Researcher: The target is interleukin-4 from the sooty mangabey, Cercocebus atys. The site spans two helical stretches and the loop between them, and the binder is an 87-residue minibinder with three helices.

Target sequence: HNCHIALREIIETLNSLTEQKTLCTKLTITDILAASKNTTEKETFCRAATVLRQFYSHHEKDTRCLGASAQQFHRHKQLIRFLKRLDRNLWGLAGLNSCPVKEASQSTLEDFLERLKTIMREKYSKCSS

Starting binder: GLNVSPEELKELSREAIKDYAAVLDAQAGSPHAKRIALALDVVSSVLDELIEGDARGGVSEEELRRLASEYEQAEKDFEAVMEEIRQ

How do they meet?

Modeller: Every structure and outcome here is a computed prediction, and real binding may differ. On the binder's first helix, Leu24 rests against target Gly67 and Ser69, and Asp25 hydrogen-bonds to the backbone of target Ala70. On its second helix, Lys34 and Leu38 meet target Thr63, Ala37 meets Leu66, and Leu40 and Ser44 meet Phe73. Binder Asp41 lies against Leu66 and Phe73 and forms salt bridges with target Lys61 and Lys77. Binder Ser45 hydrogen-bonds to Lys77, and Asp48 pairs with target Arg81. This design is the first baseline.

Researcher: Does Ala21Trp+Ala28Val+Asp41Trp loosen the binder's hold?

Modeller: Yes, the predicted hold is reduced, so the baseline stays. Ala21 only grazes target Ala70 and His74, and Ala28, in a binder loop, grazes target Ala68. All three side chains grow, and position 41 loses its charge. The variant has no reliable pose, and no single mutation can be blamed.

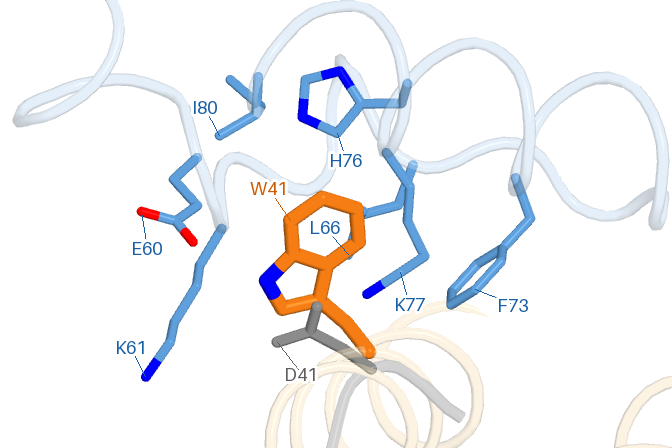
Asp41Trp is shown with the old side chain gray, the new one orange and target residues blue, including Lys61, Leu66, Phe73 and Lys77. In every panel, a dashed line is a polar contact in that particular model; the description keeps to bonds found in a majority of the models.

Researcher: Does Ser13Ala+Lys34Gln+Ala80Lys improve or worsen binding?

Modeller: It slightly worsens predicted binding and is not kept. Of the three original residues, only Lys34 steadily touches the target, at Thr63. The new placement is uncertain, so contacts do not explain the dip.

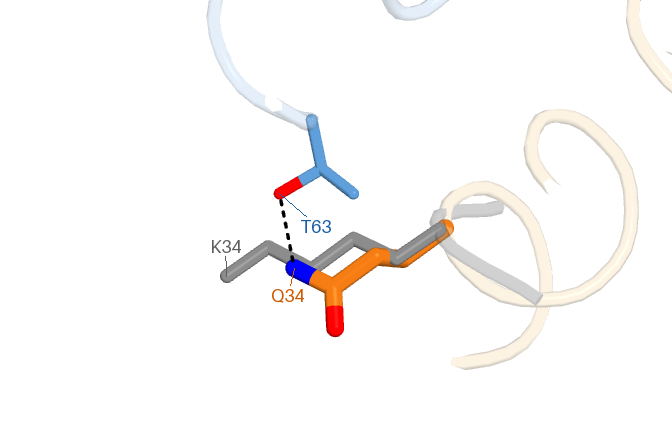
Lys34Gln is shown beside target Thr63.

Researcher: Is binding impaired by Ala21Glu?

Modeller: Yes, it is predicted to be impaired, and alanine stays. A methyl group at the edge of target Ala70 and His74 becomes a longer, charged side chain. The spot may suit a small residue, though there is no dependable pose to confirm that.

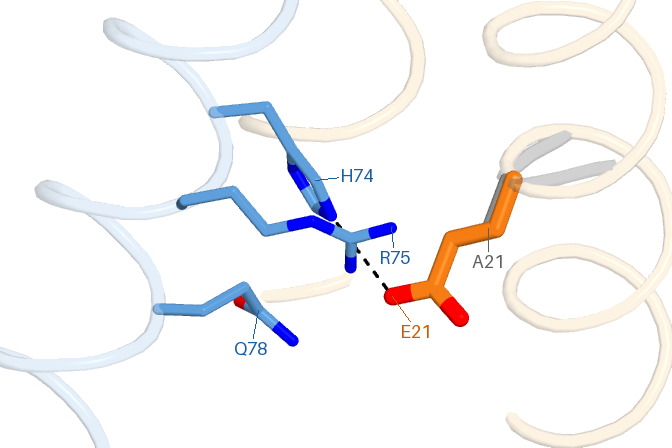
Ala21Glu is shown near target His74, Arg75 and Gln78, with the old binder overlaid on the new pose.

Researcher: Is the Asp41Phe variant likely to gain or lose affinity?

Modeller: It is predicted to gain a great deal and becomes the baseline. The ring gives up aspartate's salt bridges but lies against target Glu60, Lys61, Leu66, Phe73 and Lys77. Lysine and glutamate have hydrocarbon stems beneath their charged tips, so this pocket is probably greasier than its charges suggest, and burying aspartate there may cost more than the salt bridges repay. Elsewhere, binder Asp48 gains a salt bridge to Lys77, while Leu24 leaves target Gly67.

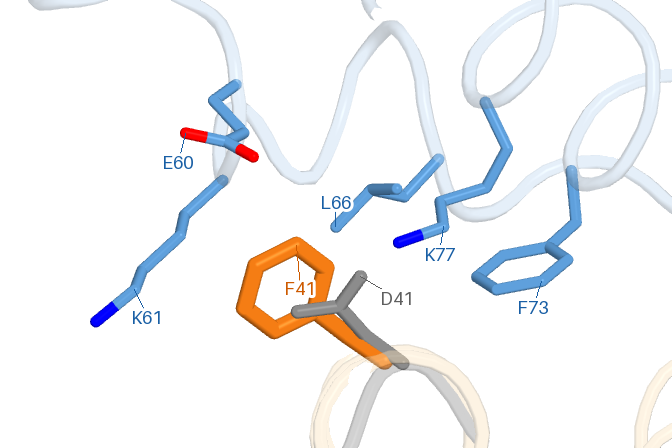
Asp41Phe is shown among target Glu60, Lys61, Leu66, Phe73 and Lys77.

Researcher: If Ala37Trp+Phe41Asn+Asp48Glu were built, would it beat the baseline?

Modeller: Probably not; it is predicted to fall far short. It replaces the pocket's ring with a small polar group, adds bulk where Ala37 meets target Leu66, and lengthens the acid that pairs with target Lys77 and Arg81. No trustworthy pose emerges. Losing the ring is a plausible cause, but the effects cannot be separated.

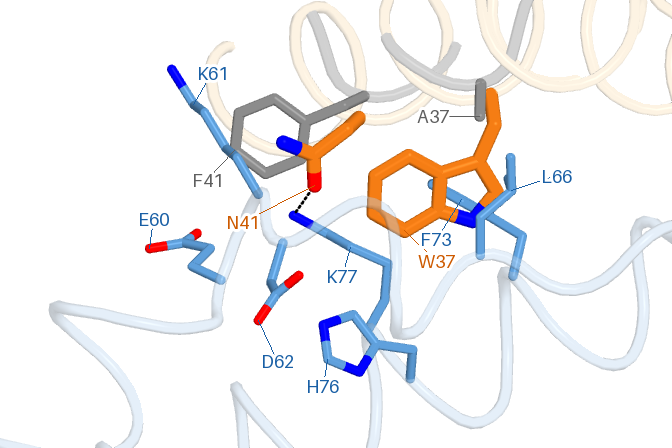
Phe41Asn and Ala37Trp are shown with target residues including Lys61, Leu66, Phe73 and Lys77.

Researcher: Which direction does binding move with Phe41Trp?

Modeller: Upward in the prediction, making this the baseline. Tryptophan keeps all of phenylalanine's partners and also reaches target Ile80, suggesting that its larger ring system fills the pocket more fully. Binder Leu24 also picks up target Ala68, and Leu38 picks up Leu66. The first variant carried this tryptophan too, so its loss probably came from Ala21Trp, Ala28Val or both.

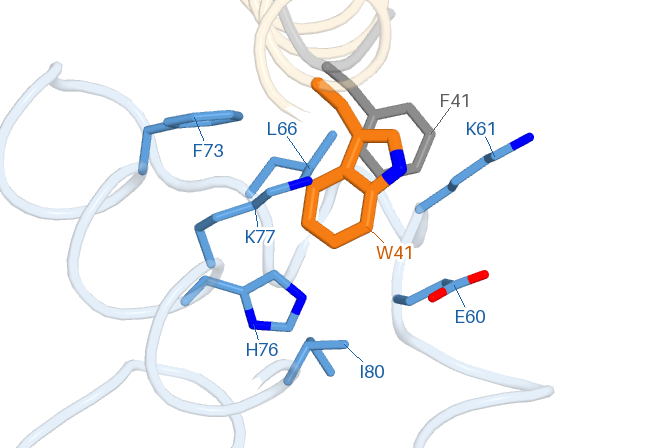
Phe41Trp is shown with target residues including Leu66, Phe73, Lys77 and Ile80.

Researcher: Does Ala37Ile+Trp41Gln+Asp48Tyr reduce the hold on the target?

Modeller: Yes, the modelled hold is greatly reduced, and the baseline stands. Glutamine lacks tryptophan's broad nonpolar face, tyrosine cannot form the salt bridges to target Lys77 and Arg81, and isoleucine needs more room beside target Leu66. Any of these could matter, and the new contacts are too uncertain to read.

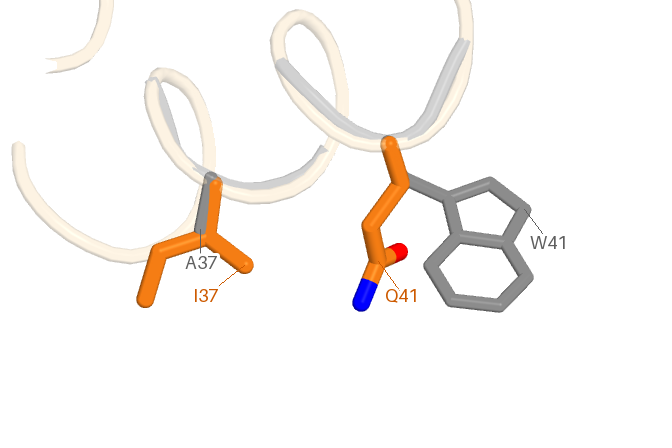
Trp41Gln and Ala37Ile are shown with the old binder overlaid on the new pose.

Researcher: Is binding better or worse with Ala22Arg+Lys34Gln+Trp41Phe?

Modeller: Neither; the prediction looks neutral, so the baseline is unchanged. Binder position 22 makes no steady contact either way, and Gln34 touches target Thr63 as lysine does. Phe41 stays in the pocket but does not reach target Ile80, while binder Ala37 loses Leu66 and Leu38 loses Thr63. The contacts do not explain why these losses carry no apparent cost.

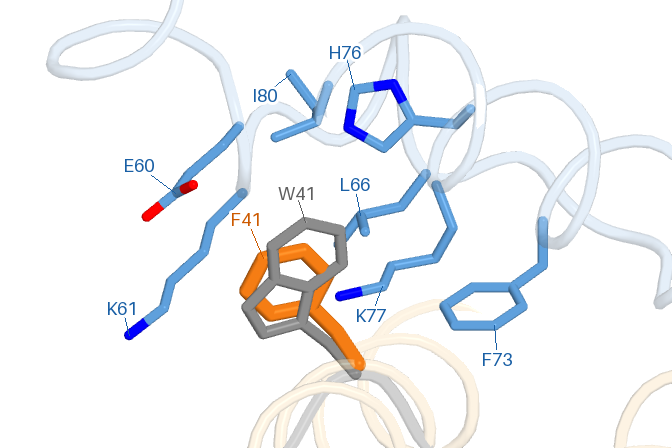
Trp41Phe is shown with target residues including Lys61, Leu66, Phe73 and Ile80.

Researcher: Does Leu38Ser+Leu40Tyr+Trp41Arg impair binding?

Modeller: Yes, predicted binding is severely impaired, and the variant is dropped. In the baseline, Leu38 touches target Lys61, Thr63 and Leu66, Leu40 touches Phe73, and Trp41 occupies the pocket. Here the binder sits differently, and none of the replacements makes steady contact. Making this nonpolar patch more polar probably removes its anchor.

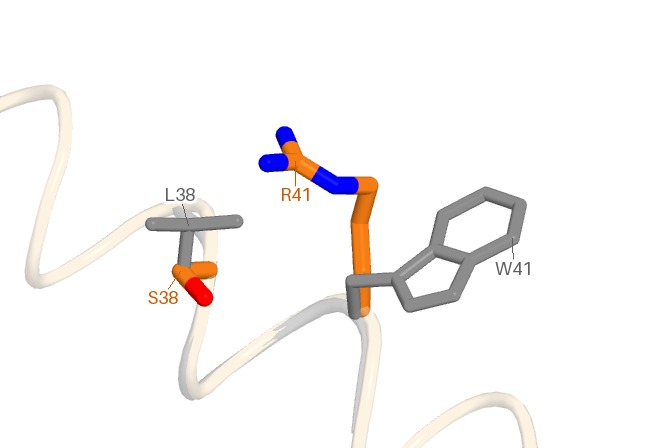
Trp41Arg and Leu38Ser are shown with the old binder overlaid on the new pose.

Researcher: Should Ala21Ile gain or lose affinity?

Modeller: It is expected to lose affinity, so Ala21 remains. Isoleucine only brushes target Ala70 and His74, but contacts shift around it. Binder Ala33 gains target Ala68, and Lys34 gains Gly67 and a hydrogen bond to the Thr63 backbone. Meanwhile, binder Leu24, Asp25 and Ala37 lose their packing against Ala68, Ala70 and Leu66, respectively. The extra bulk may nudge the binder into a poorer fit.

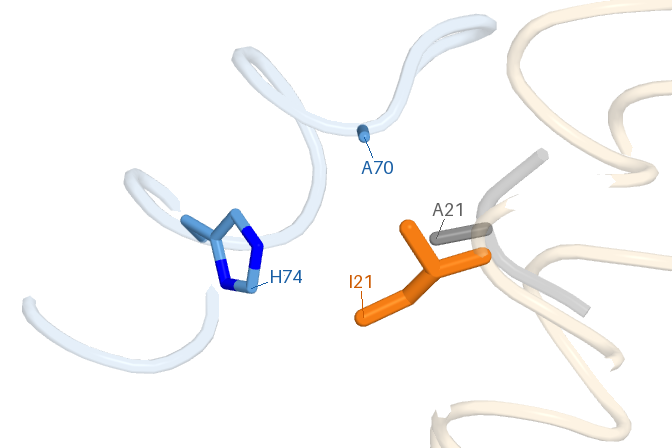
Ala21Ile is shown beside target Ala70 and His74.

Researcher: Would Ser13Ala+Leu24Phe+Ala80Lys outperform the baseline?

Modeller: Most likely, yes; it is predicted to bind better, and all three mutations carry forward. Leu24 touches target Ala68 and Ser69, whereas Phe24 spans Gly67 through Ala70. Those small residues leave backbone exposed for a flat ring to lie on. Binder Leu38 loses target Thr63, and binder positions 13 and 80 make no steady contact before or after. Phe24 is therefore a plausible contributor, but no variant isolates it.

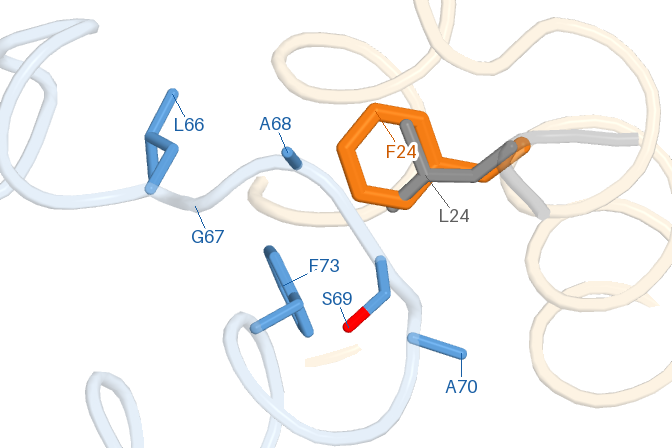
Leu24Phe is shown with target Leu66 through Ala70 and Phe73.

Researcher: Which way does Trp41Glu move binding?

Modeller: Sharply downward in the prediction, so it is not kept. In this baseline, Trp41 touches target His76 as well as its earlier partners. With glutamate, the binder has no well-defined placement. As with aspartate, an acid seems a poor substitute for an aromatic ring here, despite the nearby target lysines.

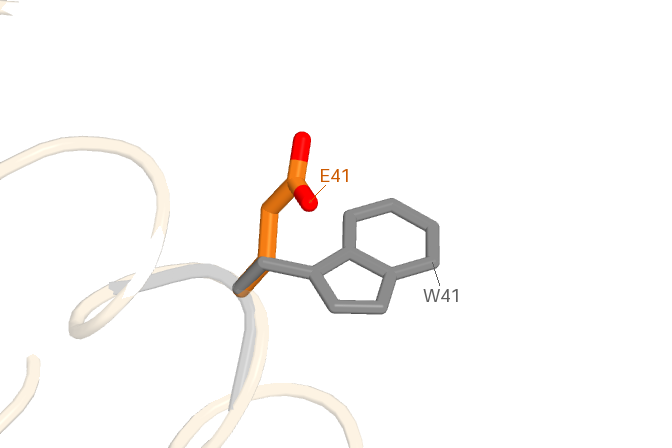
Trp41Glu is shown with the old binder overlaid on the new pose.

Researcher: Does Trp41Phe on its own weaken the hold?

Modeller: Yes, the computed hold is weaker, and tryptophan stays. Phenylalanine keeps most of the pocket but misses target His76 and Ile80, and binder Leu38 loses target Lys61. Although the earlier combination containing this swap comes out even, both direct comparisons favor tryptophan, probably for its reach.

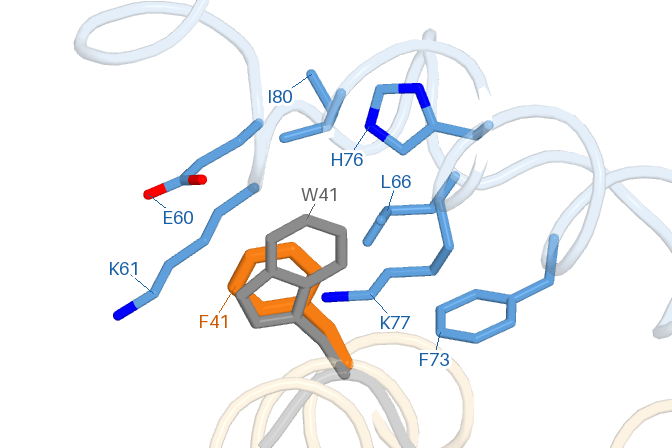
Trp41Phe is shown with target residues including Phe73, His76, Lys77 and Ile80.

Researcher: Does Ser44Glu help or harm binding?

Modeller: It harms predicted binding greatly, so serine stays. Ser44 fits against target Phe73 and Lys77, one helical turn from binder Trp41. Glutamate could in principle pair with that lysine, but no reliable pose results. It may be too long for the space or too costly to strip of water.

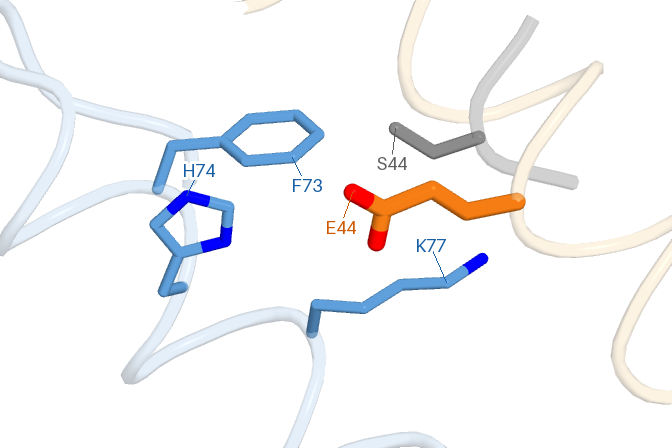
Ser44Glu is shown with target Phe73, His74 and Lys77.

Researcher: Is binding impaired by Leu40Met?

Modeller: No, it is predicted to be preserved, and without a gain the baseline keeps leucine. Both side chains rest against target Phe73. They are nonpolar and similar in size, which probably lets either cover that ring.

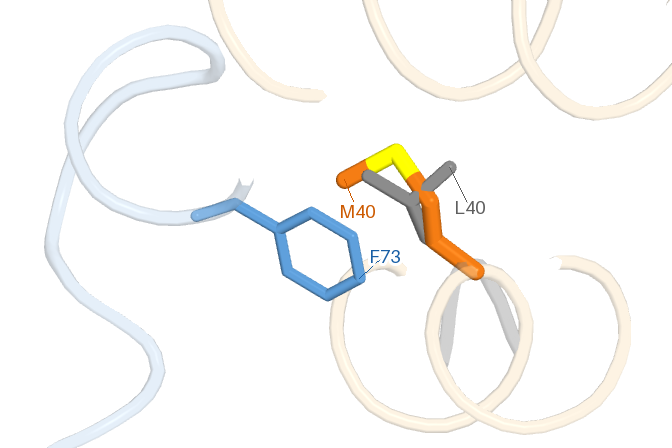
Leu40Met is shown beside target Phe73.

Researcher: Is Lys34Thr+Ser44Gln+Ser45Leu likely to gain or lose affinity?

Modeller: It is expected to lose a great deal and is set aside. Threonine shortens the side chain beside target Thr63, glutamine enlarges the one beside Phe73, and leucine cannot make Ser45's hydrogen bond to target Lys77. Crowding at position 44 would agree with Ser44Glu, but the combined mutations and an uncertain pose leave the cause open.

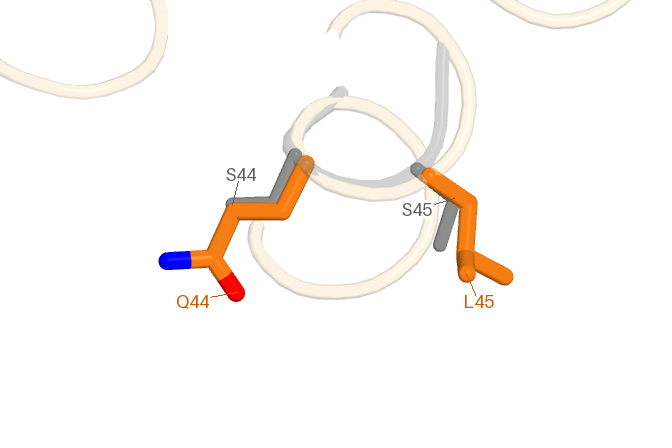
Ser44Gln and Ser45Leu are shown with the old binder overlaid on the new pose.

Researcher: Which design comes out best overall?

Modeller: The one carrying Ser13Ala+Leu24Phe+Asp41Trp+Ala80Lys. It is predicted to bind far better than the start, with a confidently modelled interface.

Its sequence: GLNVSPEELKELAREAIKDYAAVFDAQAGSPHAKRIALALWVVSSVLDELIEGDARGGVSEEELRRLASEYEQAEKDFEKVMEEIRQ

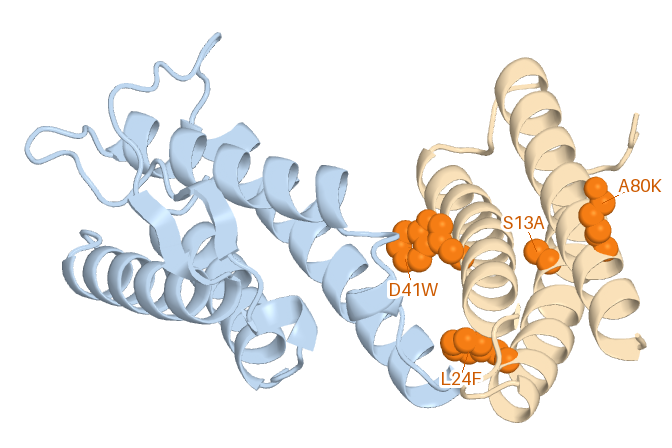
The whole final complex is shown with the target pale blue, the binder pale orange and the side chains that differ from the start as orange spheres.

Researcher: What does this target want from a binder?

Modeller: Above all, the predictions favor a large aromatic residue at binder position 41, in the pocket lined by target Leu66, Phe73 and Ile80 alongside Glu60, Lys61, His76 and Lys77. Tryptophan does best and phenylalanine next, while acids fare far worse. Around it, the favored design has nonpolar residues at 37, 38 and 40, with leucine or methionine serving equally at 40. It also lays Phe24 across the target loop, though that gain is seen only in combination.

Its polar contacts run from binder Asp25 to the target's Ala70 backbone, Ser45 to Lys77, and Asp48 to Lys77 and Arg81, none of them tested alone. The predictions favor keeping binder positions 21 and 44 small, as alanine and serine. They argue against bulk or charge at either, and against trading the aromatic anchor for a polar residue just because charged target residues surround it.